Side-chain edits to a minibinder designed against a VapC ribonuclease

The starting design is a 63-residue minibinder that rests its first and third helices, and the loop leading into the third, on a mostly helical face of ribonuclease VapC from a Candidatus Woesearchaeota archaeon. All structures and outcomes described here, whether gains, losses or ties, are computed rather than measured.

Target sequence: MAVLDSSFVIDVLRNYKPALELLEQIERHETIFVTAITIMELWEGALKDKMPEHEKKVVEDFLGATNILNFDMRAAKRTAEINHELSRTPIEPEDAMIAGITFVQGETLVTRDQDFAMIPGLKVLKY

Starting design: MTGEELKEVHAALPPDAKAYLRQWARENLGSSSSVEVMRAVREYAEDPDFAAEVRRRGRALAQ

Predicted starting complex, target first:
């Protein structure tokens, strides 16, 4: 299983060719997932867009193509542990929640954000 | 139409229609990734003339 972070999903939705090519490669061998946190971020972006109804459709098309991981009790506890472990170099709250969800699933996070590499035990595929 | 409704439409398609939509997405949308295929599925769901074309062309490709 491969978990896509918000930055990767945004690159895919904007037709950034390296992201599209990587997504096609991943899909040959892996089921793709997104977290509920990424969904929240995409929907917030759609609501703020200059053409919100168009952007909502773009997000809905993406949601139809993916599987969703929820923020449950195990993810919440792991997120708190991540924040505690990184208290000297804190990351954004949403990133910590995405990492917590990905970690408890034992999956690989696909991202271009260097901050995820600081999380011990998290498998990261950078692009 | 919600992403869940689109997923159901896609799952219900015959294999030949799915194959045509993948080809159509690659040629018209730039890739056959699941995201671009789902954009094609929305067009199928919302345009009956396109839906008929997809089914016809899918059958033709299968032969």
């Amino acid at each position: 299983m491969a978990v896509l972070d918000s930055s990767f999903v945004i690159d895919v939705l904007r037709n950034y060719k390296p992201a599209l090519e990587l997504l096609e490669q991943i899909e040959r061998h892996e089921t793709i997932f997104v977290t509920a946190i990424t969904i929240m971020e995409l929907w917030e972006g759609a609501l703020k867009d200059k053409m919100p109804e168009h952007e909502k459709k773009v997000v809905e098309d993406f949601l139809g193509a993916t599987n969703i991981l929820n923020f449950d009790m195990r993810a919440a506890k792991r997120t708190a542990e991540i924040n505690h472990e990184l208290s000297r170099t804190p990351i954004e709250p949403e990133d910590a929640m995405i990492a917590g969800i990905t970690f408890v699933q034992g999956e690989t996070l696909v991202t271009r954000d260097q901050d995820f590499a600081m999380i011990p035990g998290l498998k990261v595929l950078k692009y | 139409m919600t992403g869940e409704e689109l997923k159901e439409v896609h799952a219900a398609l015959p294999p030949d229609a799915k194959a045509y939509l993948r080809q159509w997405a690659r040629e018209n949308l730039g890739s056959s990734s699941s995201v671009e295929v789902m954009r094609a599925v929305r067009e199928y769901a919302e345009d009956p003339d396109f839906a008929a074309e997809v089914r016809r062309r899918g059958r033709a490709l299968a032969q």

Binder helix 1 lies along target residues Glu60 to Thr66. On binder helix 3, Val35 meets the nonpolar target residues Val12 and Phe62, while Met38, Arg39 and Arg42 gather around target Asp61. Binder Arg26, Ser32 and Ser34 make polar contacts with target Glu24 and Glu27. Each variant is made from, and compared with, the best design so far, called the working design. Residues belong to the binder unless marked as the target's.

Variant 1. G3R replaces a helix 1 glycine whose backbone hydrogen-bonds to target Glu60, and V35I lengthens the valine touching target Val12 and Phe62. The variant is predicted to bind worse. Its position on the target is uncertain, and neither edit can be singled out as the cause.

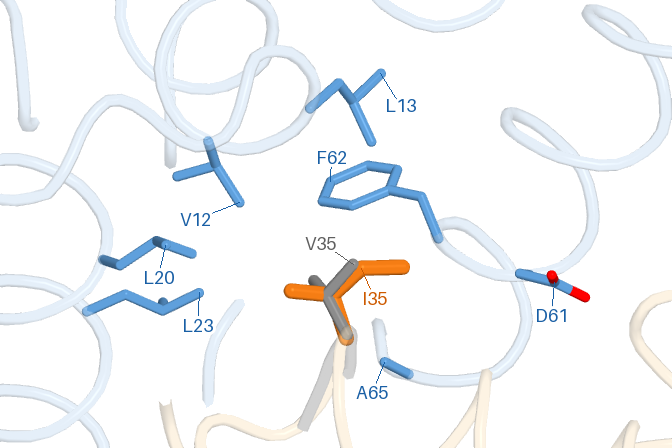
V35I beside target Val12, Leu13 and Phe62, with the old side chain gray, the new one orange and target residues blue. Only one of the repeated predictions is pictured each time, with dashes for its possible hydrogen bonds; only those that persist from model to model count as bonds in the text.

Variant 2. K7R changes the helix 1 lysine that lies against target Gly64 and hydrogen-bonds to the backbone of target Thr66. The prediction is about level, so the working design stays. Arg7 keeps both contacts and adds hydrogen bonds to the backbone of target Leu63 and Gly64. Either long, positive side chain appears adequate here.

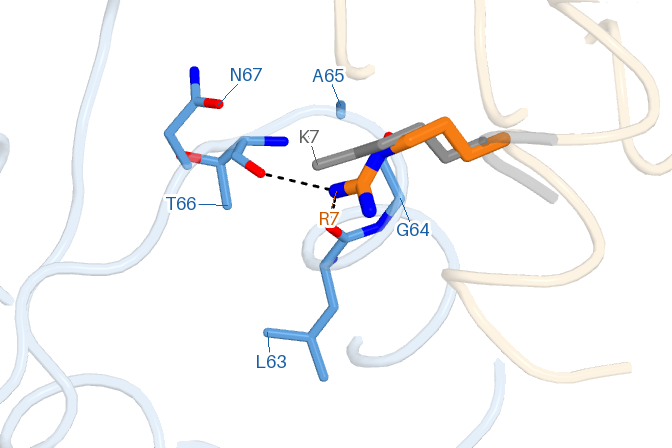
K7R with target Leu63, Gly64 and Thr66.

Variant 3. K7I puts a branched hydrocarbon in place of the same lysine, next to target Gly64 and Thr66. This variant comes out far behind in the prediction, with no reliable placement. Isoleucine's side chain cannot donate a hydrogen bond, which probably leaves the target backbone without a partner.

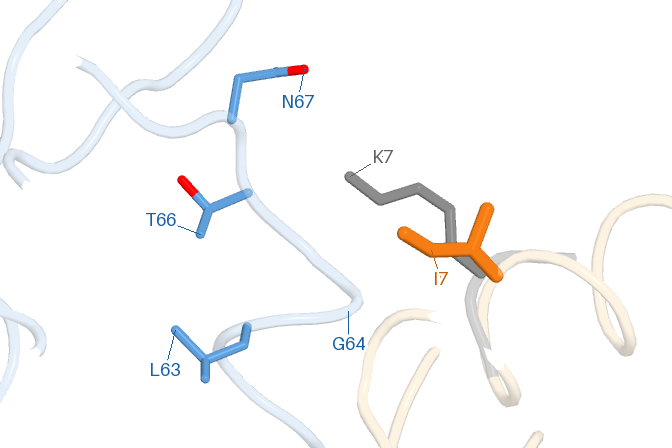
K7I with target Leu63, Gly64 and Thr66.

Variant 4. T2N alters a loop threonine that only grazes target Glu60, and G3T adds a branched side chain where the backbone bonds to that glutamate. The pair is inferior by the score. No dependable binding mode emerges, so the contacts offer no explanation.

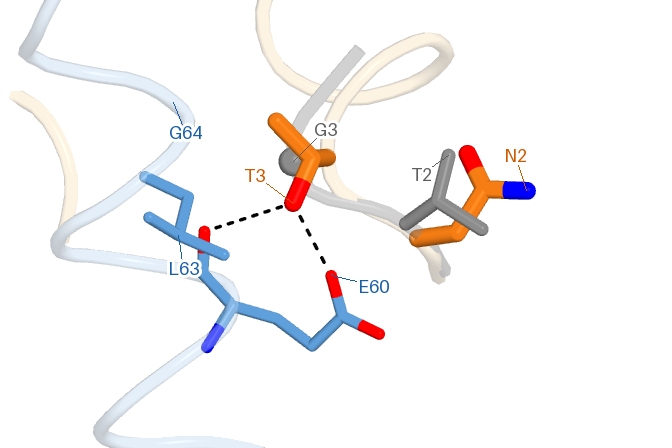
G3T and T2N near target Glu60, Leu63 and Gly64.

Variant 5. G3S alone gives that glycine, beside target Glu60, a small polar side chain. Predicted affinity is essentially unchanged, and the edit is not kept. Ser3 preserves the backbone hydrogen bond and also touches target Leu63, suggesting room for a small residue but little to gain from it.

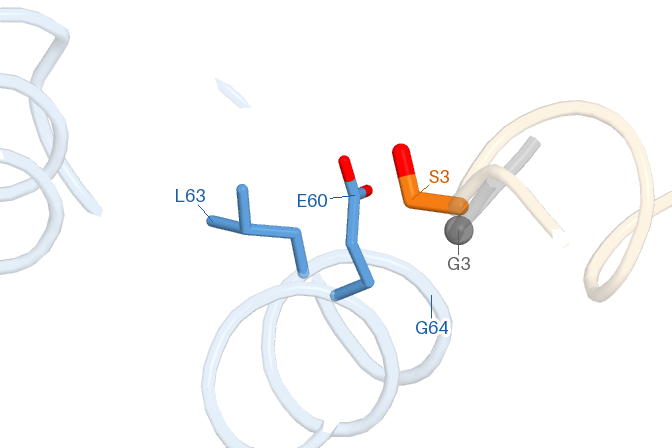
G3S with target Glu60, Leu63 and Gly64.

Variant 6. L6A trims the helix 1 leucine that rests against target Asp61. The edit is expected to reduce affinity greatly. The model no longer places the binder with confidence; leucine's bulk may be needed to seat the helix on the target or to support the binder's own fold.

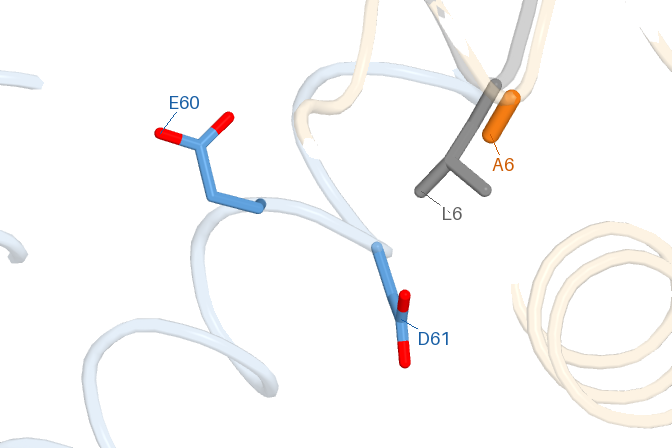
L6A with target Glu60 and Asp61.

Variant 7. G3W introduces a large ring at the backbone contact with target Glu60, while R39L removes a helix 3 arginine touching target Asp61. The variant is far inferior by the score, and its pose is unresolved. Crowding at position 3 and loss of positive charge near the aspartate are both plausible causes.

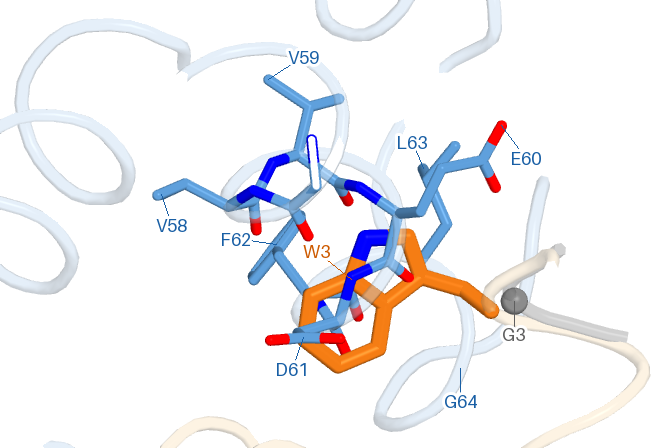
G3W, laid onto the working design's pose, with target Lys57 through Gly64.

Variant 8. R42Y replaces the helix 3 arginine that touches target Lys57 and forms a salt bridge with target Asp61. Predicted binding is much worse. No trustworthy pose results, possibly because a neutral ring cannot supply the charge pairing.

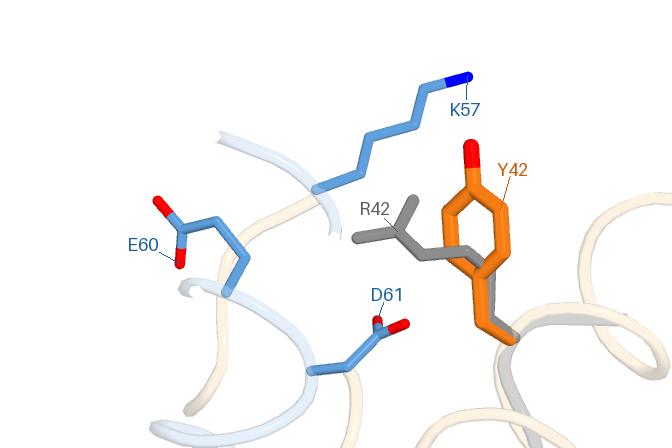
R42Y, laid onto the working design's pose, with target Lys57, Glu60 and Asp61.

Variant 9. R42E reverses the charge of the same partner of target Asp61. It falls far behind in the prediction and cannot be placed reliably. Besides forfeiting the salt bridge, glutamate would likely be repelled by target Asp61 and Glu60.

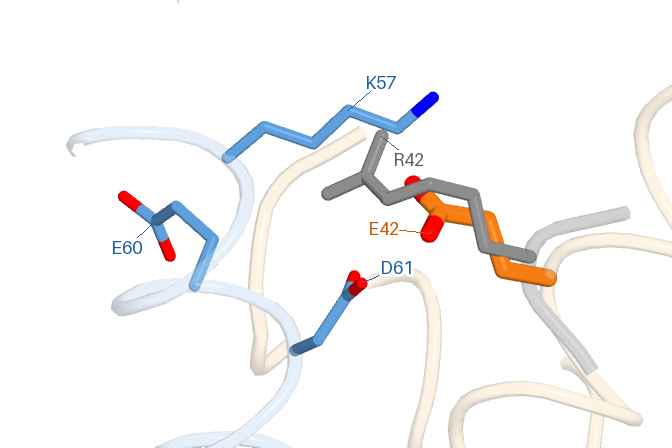
R42E with target Lys57, Glu60 and Asp61.

Variant 10. R42M swaps that salt-bridging arginine for a long, flexible, uncharged residue. A large reduction in affinity is expected, and the pose is again uncertain. Taken together, the substitutions at position 42 suggest that length is insufficient and that the positive group matters.

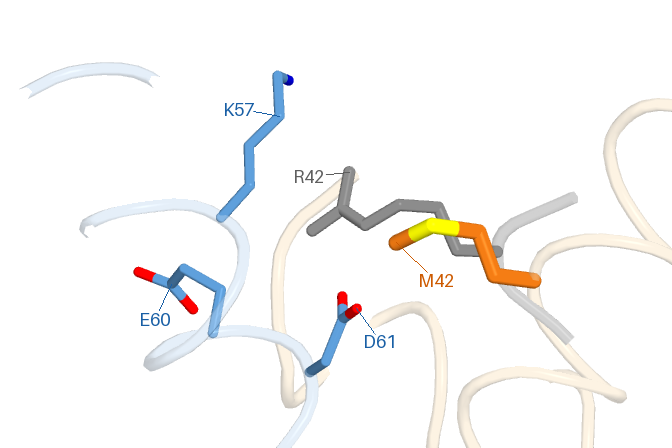
R42M with target Lys57, Glu60 and Asp61.

Variant 11. S31Y enlarges a loop serine that hardly reaches target Leu20 and Glu24, and V35W enlarges the valine on target Val12 and Phe62. The variant comes out far ahead in the prediction and becomes the working design. Tyr31 lies against target Leu20 and Glu21. Trp35 keeps the valine's contacts and extends to target Leu13, Leu20 and Asp61, while Ser34 gains contact with target Ala65, including a hydrogen bond to its backbone. The rings probably cover nonpolar surface that the smaller residues left exposed, although their separate contributions are unknown.

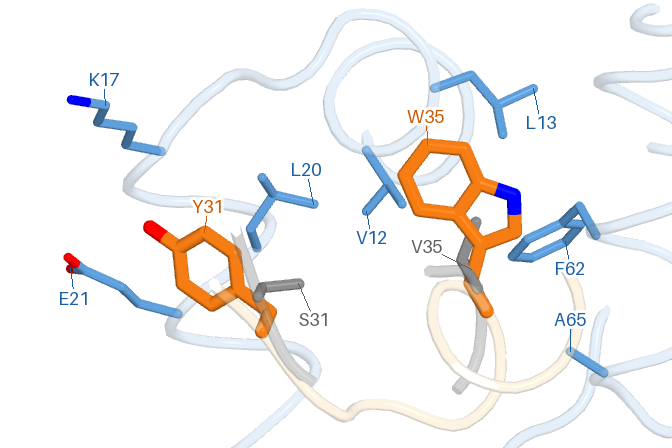
V35W and S31Y with target Val12, Leu13, Leu20, Glu21 and Phe62.

Variant 12. L6K puts a charge on the residue touching target Asp61, and S33N changes a loop serine touching target Leu23. The combination is predicted to bind much worse, with no settled pose. Loss of Leu6 is a reasonable suspect given variant 6, but Asn33 may also contribute.

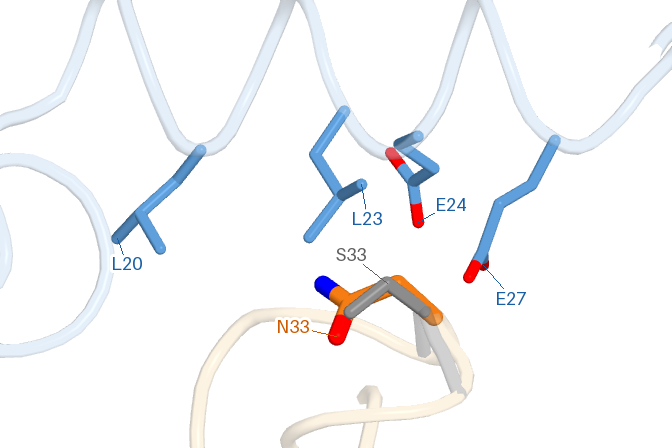
S33N, laid onto the working design's pose, with target Leu20, Leu23, Glu24 and Glu27.

Variant 13. K7N shortens the lysine contacting target Gly64 and Thr66, and E36N replaces a helix 3 glutamate that just brushes target Leu20. By the score, the result is inferior. Asn7 touches target Gly64 and hydrogen-bonds to its backbone but loses the bond to target Thr66, and Asn36 has no consistent target contact. Shorter reach at position 7 could be responsible, though the edits are not separated.

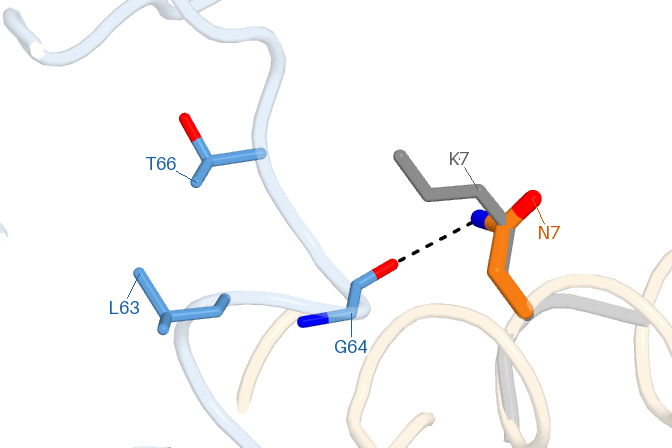
K7N with target Leu63, Gly64 and Thr66.

Variant 14. S34M replaces a helix 3 serine that hydrogen-bonds to target Glu27 through both side chain and backbone, and also bonds to and touches target Ala65. The edit is expected to enhance affinity and joins the working design. Met34 keeps its backbone bond to target Glu27 and lies against that residue and target Ala65, giving up the serine's other hydrogen bonds. Trp35 and Arg39 now hydrogen-bond to target Asn15 and Tyr31 reaches target Glu24, while Trp35 loses target Leu20 and Met38 loses target Asp61. Better filling at position 34, the accompanying rearrangement, or both may explain the gain.

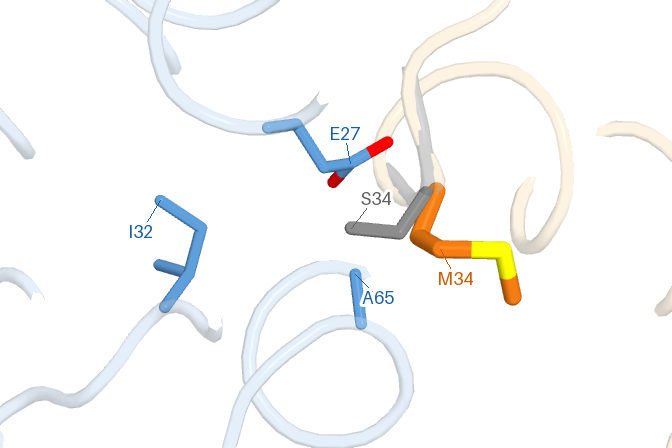
S34M with target Glu27, Ile32 and Ala65.

Variant 15. L6I moves the branch of the leucine on target Asp61, and R39Y replaces the arginine that touches the same aspartate and bonds to target Asn15. The variant is far inferior by the score. Ile6 still contacts target Asp61, but Tyr39 scarcely does. The hydrogen bonds from positions 35 and 39 to target Asn15 disappear, as does one from Ser32 to target Glu24, while Trp35 regains target Leu20 and Met38 regains target Asp61. The lost polar contacts point toward R39Y without clearing L6I.

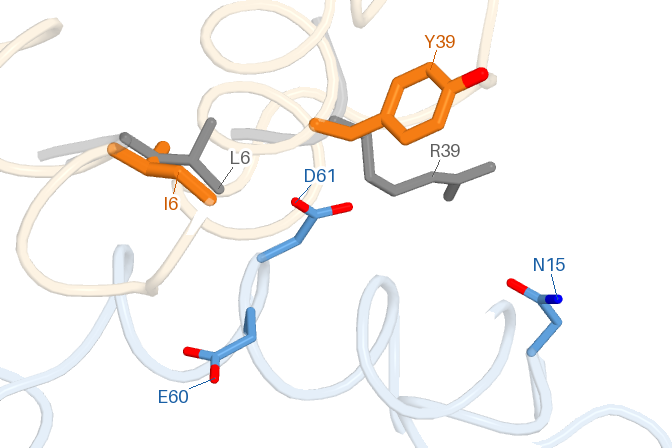
L6I and R39Y with target Asn15, Glu60 and Asp61.

Variant 16. L6F places a ring at the contact with target Asp61, and Y31E replaces the tyrosine lying on target Leu20, Glu21 and Glu24. The prediction puts this pair far behind and leaves its placement unclear. Glu31 would bring negative charge close to the target glutamates, and Phe6 may fit poorly; either could account for the loss.

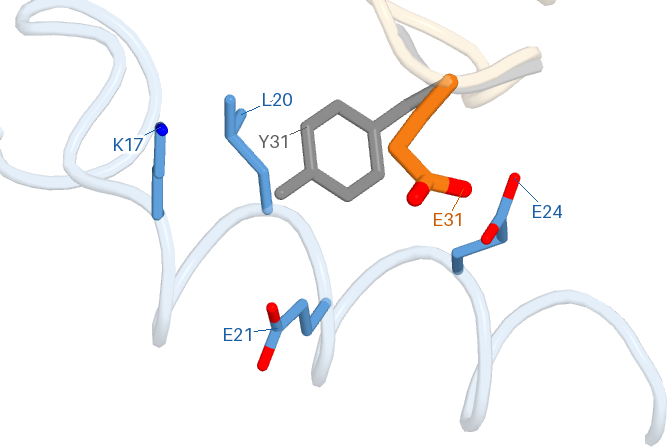
Y31E, laid onto the working design's pose, with target Lys17, Leu20, Glu21 and Glu24.

Variant 17. K7R again changes the lysine at target Gly64 and Thr66, now alongside S33V at the serine touching target Leu23. The variant is predicted to bind worse. Arg7 bonds to the target backbone as in variant 2, and Val33 touches target Leu23, Glu24 and Glu27. Trp35 and Met38 recover target Leu20 and Asp61, respectively, but Tyr31 loses target Glu24, Met34 stops lying against target Glu27, and Trp35 loses its bond to target Asn15. Since K7R was neutral in an earlier design, disturbance of the loop by valine seems the likelier cause.

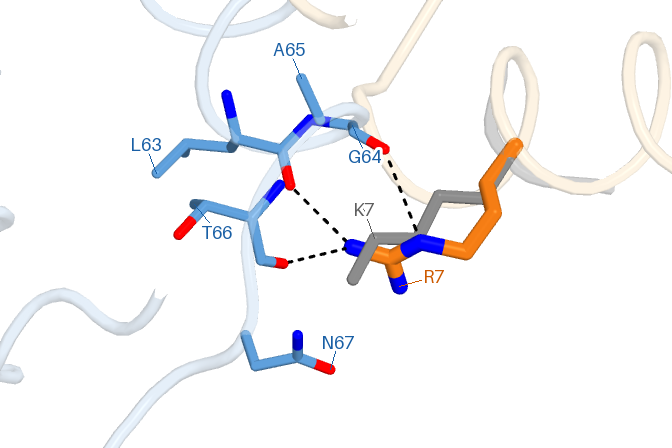
K7R with target Leu63, Gly64 and Thr66.

The best design overall is variant 14, which carries S31Y, S34M and V35W. It is predicted to bind far better than the starting design, and its interface is modelled with confidence.

Final design: MTGEELKEVHAALPPDAKAYLRQWARENLGYSSMWEVMRAVREYAEDPDFAAEVRRRGRALAQ

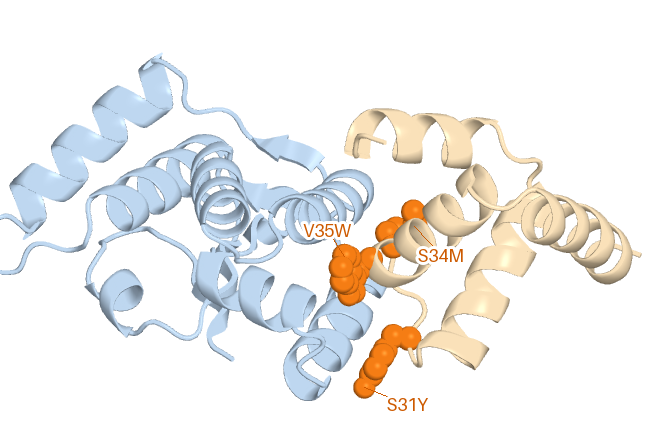
The whole final complex, with the target pale blue, the binder pale orange and the side chains that differ from the start as orange spheres.

For this target, the predictions favor large side chains over the nonpolar patch and its rim: Trp35 on target Val12, Leu13 and Phe62, together with Tyr31 on target Leu20, and Met34 against target Glu27 and Ala65. Around target Asp61 they favor Leu6 and the positive Arg42, and probably Arg39, which was changed only alongside other edits. Position 7 suits a long hydrogen-bond donor, lysine or arginine, that reaches the backbone of target Thr66, while position 3 accepts glycine or serine. Arg26 and Ser32 pair with target Glu24, and Met38 covers target Gly64 and Ala65, but their importance is untested. The predictions argue most clearly against a neutral or acidic residue at 42, isoleucine at 7 and alanine at 6. On the weaker evidence of paired edits, they also discourage other replacements of Leu6, anything larger than serine at 3, an acid at 31, and asparagine or valine in place of Ser33.